User: How can a binder grip a site where acidic side chains, which need polar partners, lie right beside aromatic and aliphatic ones? The target is the transcription repressor NadR from Synergistota, possibly just one domain of it, and the binder is a nanobody, numbered sequentially rather than by an antibody scheme.

Target: MGREERLNGLLEALESSEEPLSGGALAERLGVSRQAIVQDVATLRGRGVPVVAMSRGYRVDRSQDRPRRVMAVCHQAEQLYDELDLIVSLGGRVVDVFIDHPIYGEIRGNVDVSTGEEVRRFMTLMETTGRRPLLGLSGGFHLHTVEADSEELLDGIEEGLRQSGFLARF

Starting nanobody: EVQLVESGGGLVQPGRSLTLSCAASGFTIDFASMGWYRQAPGKQRELVAAINYGGTTYADSVKGRFTISRDNAKNSIYLQMNSLRPEDTALYYCARRYGPNPDSVVVWGQGTQVTVSS

The predicted pose of the binder on its target:
């Protein structure tokens, strides 16, 4: 299988799947090593394909066709679950988290949660690995890219965050 | 369906202790913010104690006397009330909360009466 044929096969697999595909599953499907998948993904990214790497594998980011809004929040680390659960319970997807670090500039991490179960898994992963949320580096201030099926849903999410006291004040 | 069911209220003498329980169903309390509220006759409902993933907070009037706790295996929270005073007489409610705003309660229990009297 030629390199271009393999890249096309990789792109087709990612575009046809609604769920992230693991590096192992892609390697098996395409008959290559996992290292080759990593290199092929980097090649696709270099060509402008929006491939996202996350804990469950790879996917192509299709969110360009759905509304997104950056929401600024401030709270203590102990309230992270409540914040994320509120957003997803109102129909949102939390794409990422980012802060403005005084030395490094923008620090961004992928989150990609849409359901209460996914939020709980995210919290469990953070707890079991001992990793701390980014908001600790910025005194509780941080931002999320939130995606939803409509601007009306995003308005409701933002209002829910405001009523609960999560929205940052400027 | 999300439900909170309180129990353990009753009539007790001043200086004695009482333990309230709240069993949750329809959601898992592991990381959730929960609280105990109370409403005395003629007064507004007030937060007594709150618990979340990282710790607990207490109203000044009960600090040192009351202790909130959580048992994830039983999906329940508790309020241990020591050194009870007549002014602790109230209907006590269990609540599921969001965020730092104490008025942002999503689910209330039905309440359990605590009466402190001779």
């Amino acid at each position: 299988m030629g390199r271009e044929e393999r890249l096309n096969g990789l792109l087709e697999a990612l575009e046809s799947s609604e769920e992230p595909l693991s590096g192992g599953a892609l390697a098996e499907r395409l008959g290559v090593s996992r290292q080759a998948i990593v290199q092929d993904v980097a090649t696709l990214r270099g060509r402008g394909v929006p491939v996202v790497a996350m804990s469950r594998g790879y996917r192509v980011d299709r969110s360009q066709d759905r509304p997104r809004r950056v929401m600024a929040v401030c709270h203590q680390a102990e309230q992270l679950y409540d914040e994320l659960d509120l957003i997803v319970s109102l129909g949102g997807r939390v794409v990422d988290v980012f802060i403005d670090h005084p030395i490094y500039g923008e620090i961004r991490g992928n989150v990609d949660v849409s359901t209460g179960e996914e939020v709980r898994r995210f919290m469990t992963l953070m707890e079991t690995t001992g990793r701390r949320p980014l908001l600790g580096l910025s005194g509780g201030f941080h931002l999320h890219t939130v995606e939803a099926d409509s601007e009306e849903l995003l308005d409701g999410i933002e209002e829910g965050l405001r009523q609960s006291g999560f929205l940052a004040r400027f | 369906e999300v439900q909170l069911v309180e129990s353990g209220g009753g009539l007790v003498q001043p200086g004695r202790s009482l333990t309230l329980s709240c069993a949750a169903s329809g959601f898992t309390i592991d990381f959730a913010s929960m609280g105990w509220y109370r409403q005395a006759p003629g007064k507004q409902r007030e937060l007594v104690a709150a618990i979340n993933y990282g710790g607990t907070t207490y109203a000044d009037s009960v600090k040192g006397r009351f202790t909130i706790s959580r048992d994830n295996a039983k999906n329940s929270i508790y309020l241990q009330m020591n050194s009870l005073r007549p002014e602790d007489t109230a209907l006590y409610y269990c609540a599921r909360r969001y965020g730092p705003n104490p008025d942002s309660v999503v689910v209330w229990g039905q309440g359990t009466q605590v009466t402190v009297s001779s």

Advisor: Every structure and outcome here is a computed prediction, not an experimental measurement. At this mostly helical site, binder S33 and R96 pair with the target's acidic D82 and D85, while binder F31 rests against target Y81, M123 and E127. CDR3 also reaches a helix end and loop, target Q163 to F166. Each step is compared with the parent sequence, the best design so far.

User: Is F to Y at position 31, with G to Y at position 99, an improvement?

Advisor: No, it is predicted to be a step backward, so the parent stays. The variant has no reliable docked arrangement, leaving no new contacts to inspect. In the parent, G99 of CDR3 grazes target Q79, D82, S164 and F166. A ring might not fit there, but its effect cannot be separated from that of the new hydroxyl in CDR1.

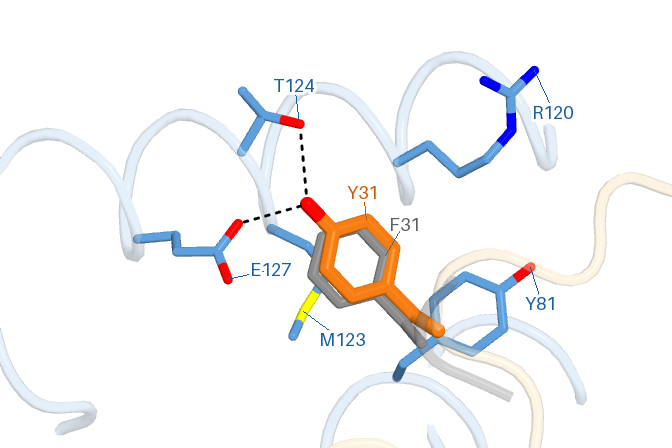
F to Y at position 31, with the old side chain gray, the new one orange, and target residues including Y81, M123 and E127 blue. In every panel, a dashed line is a polar contact in that particular model; a bond that most other predictions lack is treated as absent in the text.

User: What is the verdict on P to K at position 100 and V to I at position 105?

Advisor: Neutral in the prediction, so neither CDR3 substitution is kept. P100 lies against target Q79, G165 and F166, whereas lysine finds no lasting partner, nor does either residue at 105. Two hydrogen bonds to target S164 disappear. Binder Y98 gains contact with target F166, which may partly compensate.

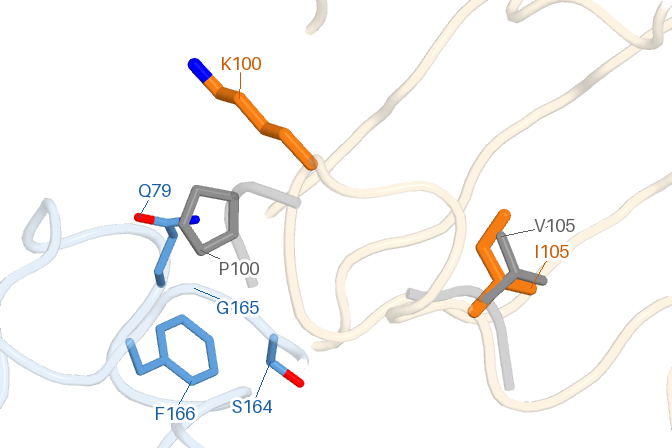
P to K at position 100 and V to I at position 105, with target Q79, S164, G165 and F166.

User: Does S to T at position 33, with R to I at position 97, make a stronger or weaker binder?

Advisor: A stronger one, as modelled, and both are carried forward. In CDR1, threonine keeps serine's backbone and side-chain hydrogen bonds to target D82, which CDR3 position 97 only brushes before and after. Binder A32 gains contact with target Y81, while binder S104 loses its hydrogen bond to target S164. The contacts explain little; perhaps the beta-branched side chains steady the loops.

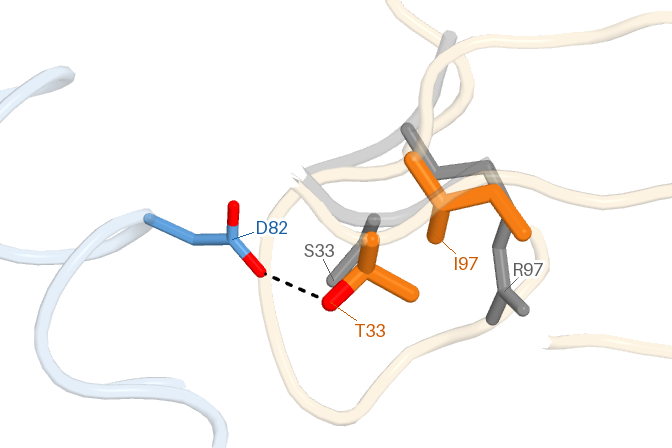
S to T at position 33 and R to I at position 97, with target D82.

User: Does F to Y at position 31, paired with V to I at position 105, improve on that parent?

Advisor: Yes, it is a predicted improvement and becomes the parent sequence. Y31 keeps the old ring's contacts, reaches target R120, and hydrogen bonds to T124 and E127. Unlike valine, I105 nestles against target L86 and G160, and its backbone bonds to S164. Binder D103 gains a backbone bond to target Q163, although binder Y98 loses its bond to D85. Either substitution may contribute. Since Y31 is accommodated here, tyrosine at 99 looks the likelier cause of the first setback.

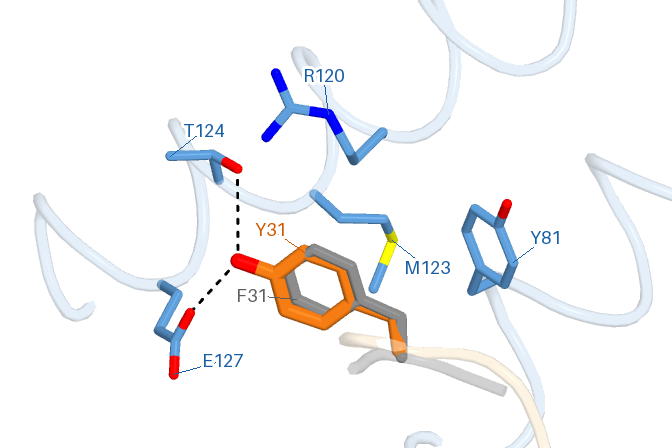
F to Y at position 31, with target Y81, R120, M123, T124 and E127.

User: And the verdict on Y to H at position 53 with S to Q at position 104?

Advisor: Detrimental, by the prediction, so both are dropped. Y53 in CDR2 bonds to the backbone of target A77 and leans on E78 and M123; histidine trades these for a hydrogen bond to E127. In CDR3, S104 sits against target S164, but the longer glutamine only skims Q163 and S164. Neighbouring D103 also loses its bond to target Q163, suggesting that the loop shifts.

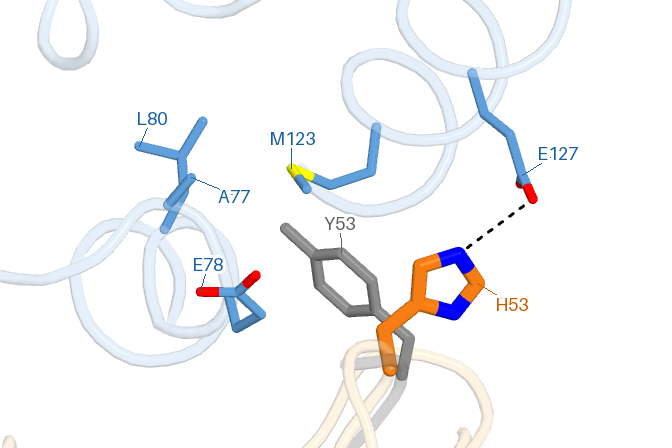
Y to H at position 53, with target A77, E78, M123 and E127.

User: Stronger or weaker with N to R at position 52 and S to L at position 104?

Advisor: Weaker binding is expected, and the parent stands. In CDR2, arginine meets target E78 more fully than asparagine does. Leucine, however, loses serine's close contact with target S164, the bond from binder D103 to Q163 goes again, and binder Y31 no longer rests on target E127. The resemblance to glutamine suggests that position 104 has little room, though neither step isolates it.

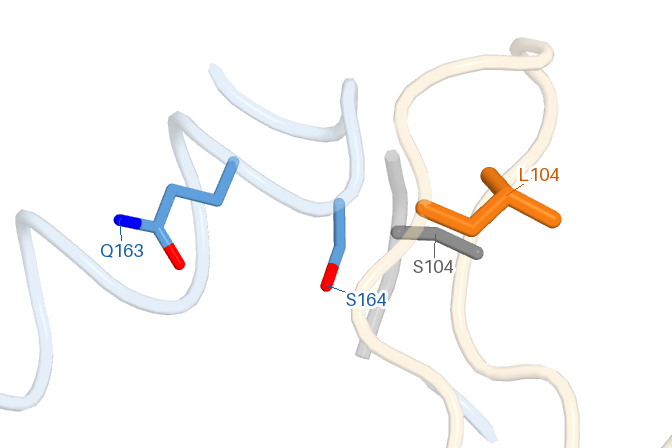
S to L at position 104, with target Q163 and S164.

User: Is D to N at position 103 an improvement?

Advisor: No, it is computed to be on par and is not adopted. Both residues bond to target Q163 through their backbone, so the negative charge at this CDR3 position appears dispensable.

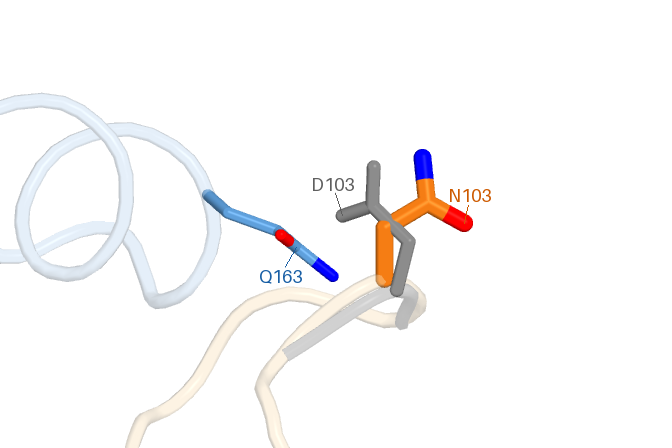
D to N at position 103, with target Q163.

User: What is the verdict on Y to I at position 53?

Advisor: Neutral, as predicted here, so tyrosine stays. Isoleucine retains contact with target E78 but gives up M123 and the bond to A77, while binder S104 gains a bond to the backbone of target S164. Tyrosine's extra contacts seem replaceable.

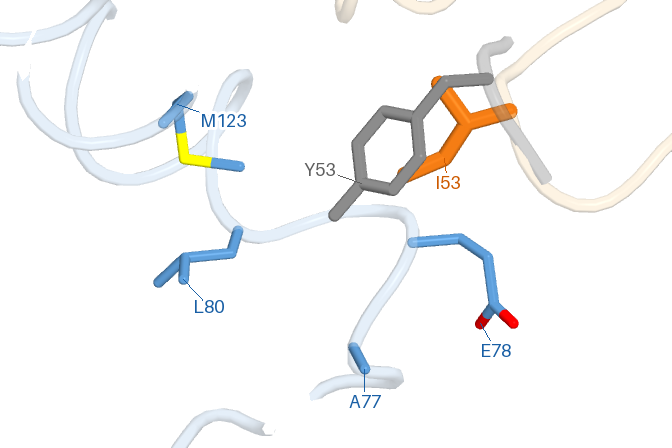
Y to I at position 53, with target A77, E78, L80 and M123.

User: Which describes Y to L at position 53 with S to A at position 104, stronger or weaker?

Advisor: Stronger in the prediction, making this the new parent sequence. Leucine, like isoleucine, keeps only target E78, and alanine stays snug against target S164. Binder Y98 regains its bond to target D85 and adds a backbone bond to S164, and binder P100 recovers G165, though binder Y31 leaves R120. A small residue at 104 may let CDR3 settle, but leucine could share the credit.

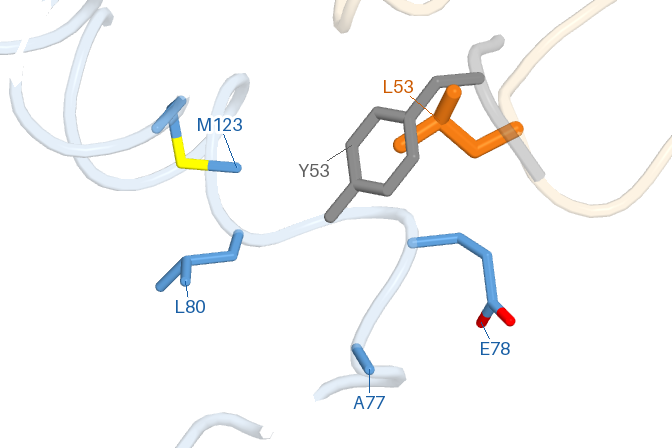
Y to L at position 53, with target A77, E78, L80 and M123.

User: Does N to S at position 101 improve on the parent?

Advisor: Yes, the modelled binding improves, and serine is kept. It preserves asparagine's hydrogen bonds to the backbones of target Q163 and S164 while giving up contact with G165. Next door in CDR3, P100 now presses against target Q79 and F166 again. The shorter side chain plausibly satisfies the same backbone groups while letting proline sit closer.

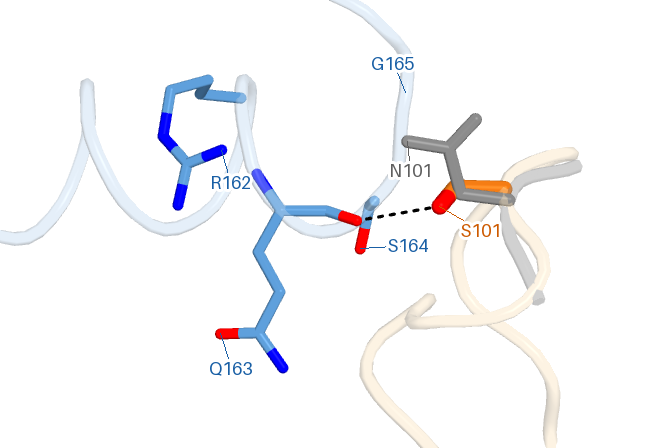
N to S at position 101, with target R162, Q163, S164 and G165.

User: Your verdict on Y to V at position 31 and P to H at position 100?

Advisor: Strongly detrimental in the prediction; neither is retained. Valine touches only target Y81, lacking the reach and hydroxyl with which tyrosine engages M123, T124 and E127. Histidine keeps proline's partners and adds bonds to the backbones of target S164 and G165, but binder S101 loses its hold on S164. The lost tyrosine contacts are the likelier cause.

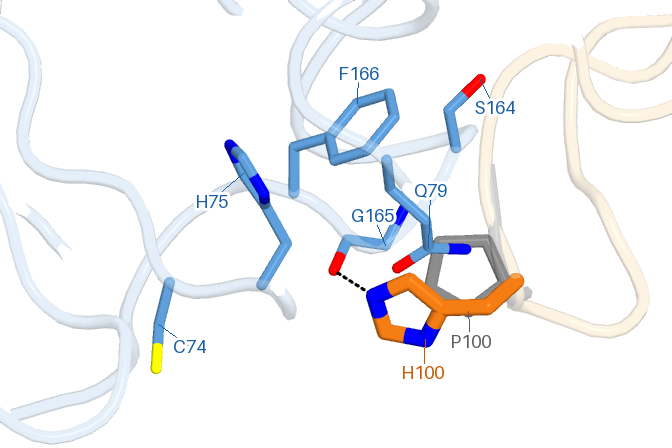
P to H at position 100, with target Q79, S164, G165 and F166.

User: Is the binder stronger or weaker with I to Y at position 97 and D to L at position 103?

Advisor: Much weaker, as computed, so the parent is unchanged. Position 97 still only brushes target D82. Leucine loses aspartate's backbone bond to target Q163, and binder I105 lets go of target L86, G160 and S164. This stretch of CDR3 seems to lift away, and either substitution could be responsible.

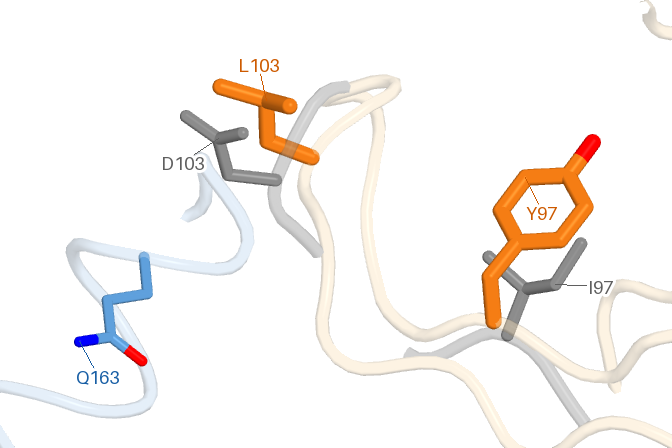
D to L at position 103 and I to Y at position 97, with target Q163.

User: Is T to I at position 28, with G to S at position 99, an improvement?

Advisor: No, it is a large predicted step backward and is discarded. In the parent, T28 of CDR1 rests on target R120, and G99 grazes target S164 and F166. The variant cannot be placed with confidence, so its contacts offer no explanation. Both variants replacing G99 share this fate, hinting that the loop needs glycine's size or backbone freedom, though each carries another substitution.

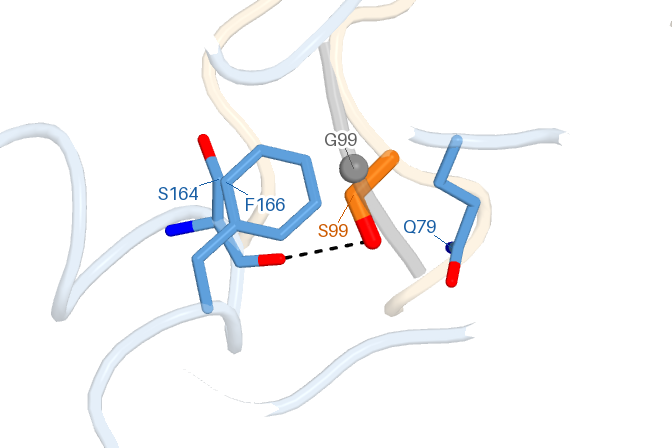
G to S at position 99, with target Q79, S164 and F166.

User: What is the verdict on P to Y at position 100 with S to A at position 101?

Advisor: Detrimental, as modelled, so the parent remains. Of proline's target partners, tyrosine keeps Q79 but loses G165 and F166. Alanine, with no hydroxyl, retains none of serine's contacts with target Q163 and S164. Binder D103 and I105 make new contacts with S164 while Y98 and A104 lose theirs, a rearrangement that apparently fails to compensate.

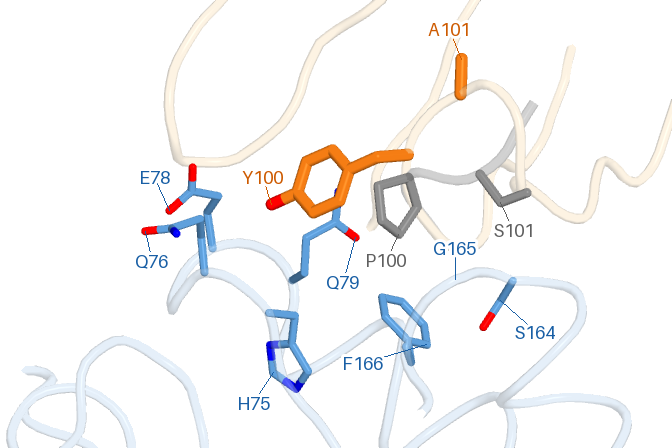
P to Y at position 100 and S to A at position 101, with target Q79, S164, G165 and F166.

User: Stronger or weaker with A to I at position 32 and D to S at position 103?

Advisor: Far weaker by the prediction, and neither is kept. The contacts do not explain it: isoleucine touches target Y81 as alanine does, and serine keeps the backbone bond to target Q163 and adds another. Extra bulk at 32 might strain CDR1, but that is conjecture.

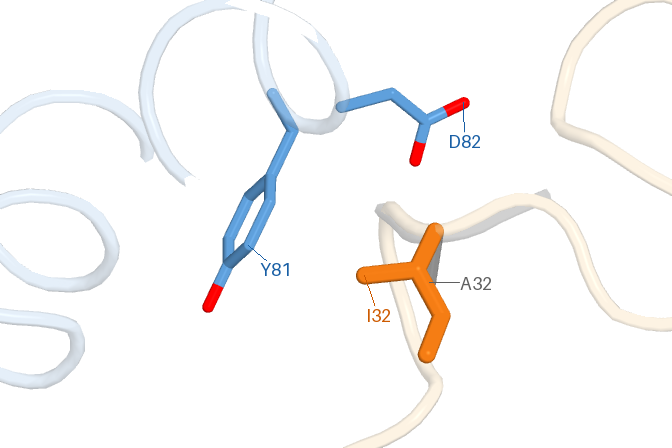
A to I at position 32, with target Y81 and D82.

User: Which design comes out best overall?

Advisor: The one completed by N to S at position 101, which also carries Y31, T33, L53, I97, A104 and I105. It is predicted to be far better than the start, with a confidently modelled interface.

Final nanobody: EVQLVESGGGLVQPGRSLTLSCAASGFTIDYATMGWYRQAPGKQRELVAAINLGGTTYADSVKGRFTISRDNAKNSIYLQMNSLRPEDTALYYCARIYGPSPDAIVVWGQGTQVTVSS

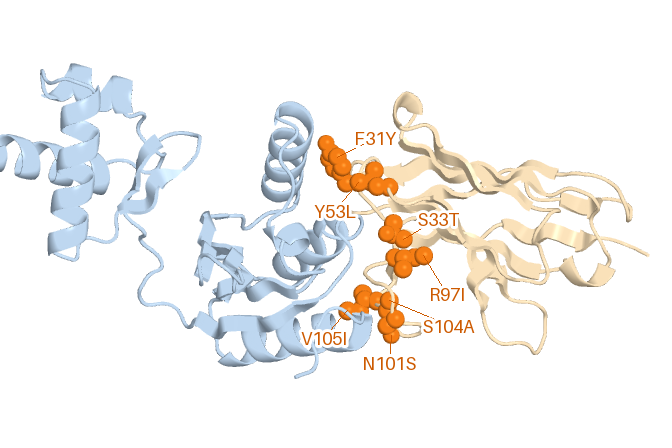
The whole final complex, with the target pale blue, the binder pale orange, and side chains that differ from the start as orange spheres.

User: So what does this target want from a binder?

Advisor: The predictions favor a ring with a polar tip at binder position 31, where tyrosine covers target Y81 and M123 and bonds to T124 and E127. The target's acidic D82 and D85 suit hydrogen-bond donors and a positive charge, supplied by binder T33, Y98 and R96. At binder 53, leucine suffices against target E78.

Along target Q163 to F166, they favor a compact CDR3 that bonds largely through backbone groups: G99, P100, a short polar S101 and a small A104, with hydrophobic I105 reaching target L86 and G160. Binder 103 accepts aspartate or asparagine.

They argue against losing the ring at 31, replacing G99, putting a ring at 97 or 100, stripping the polar group from 101 or 103, and enlarging 32 or 104. These cautions all rest on paired substitutions, so each is an inference rather than an isolated effect.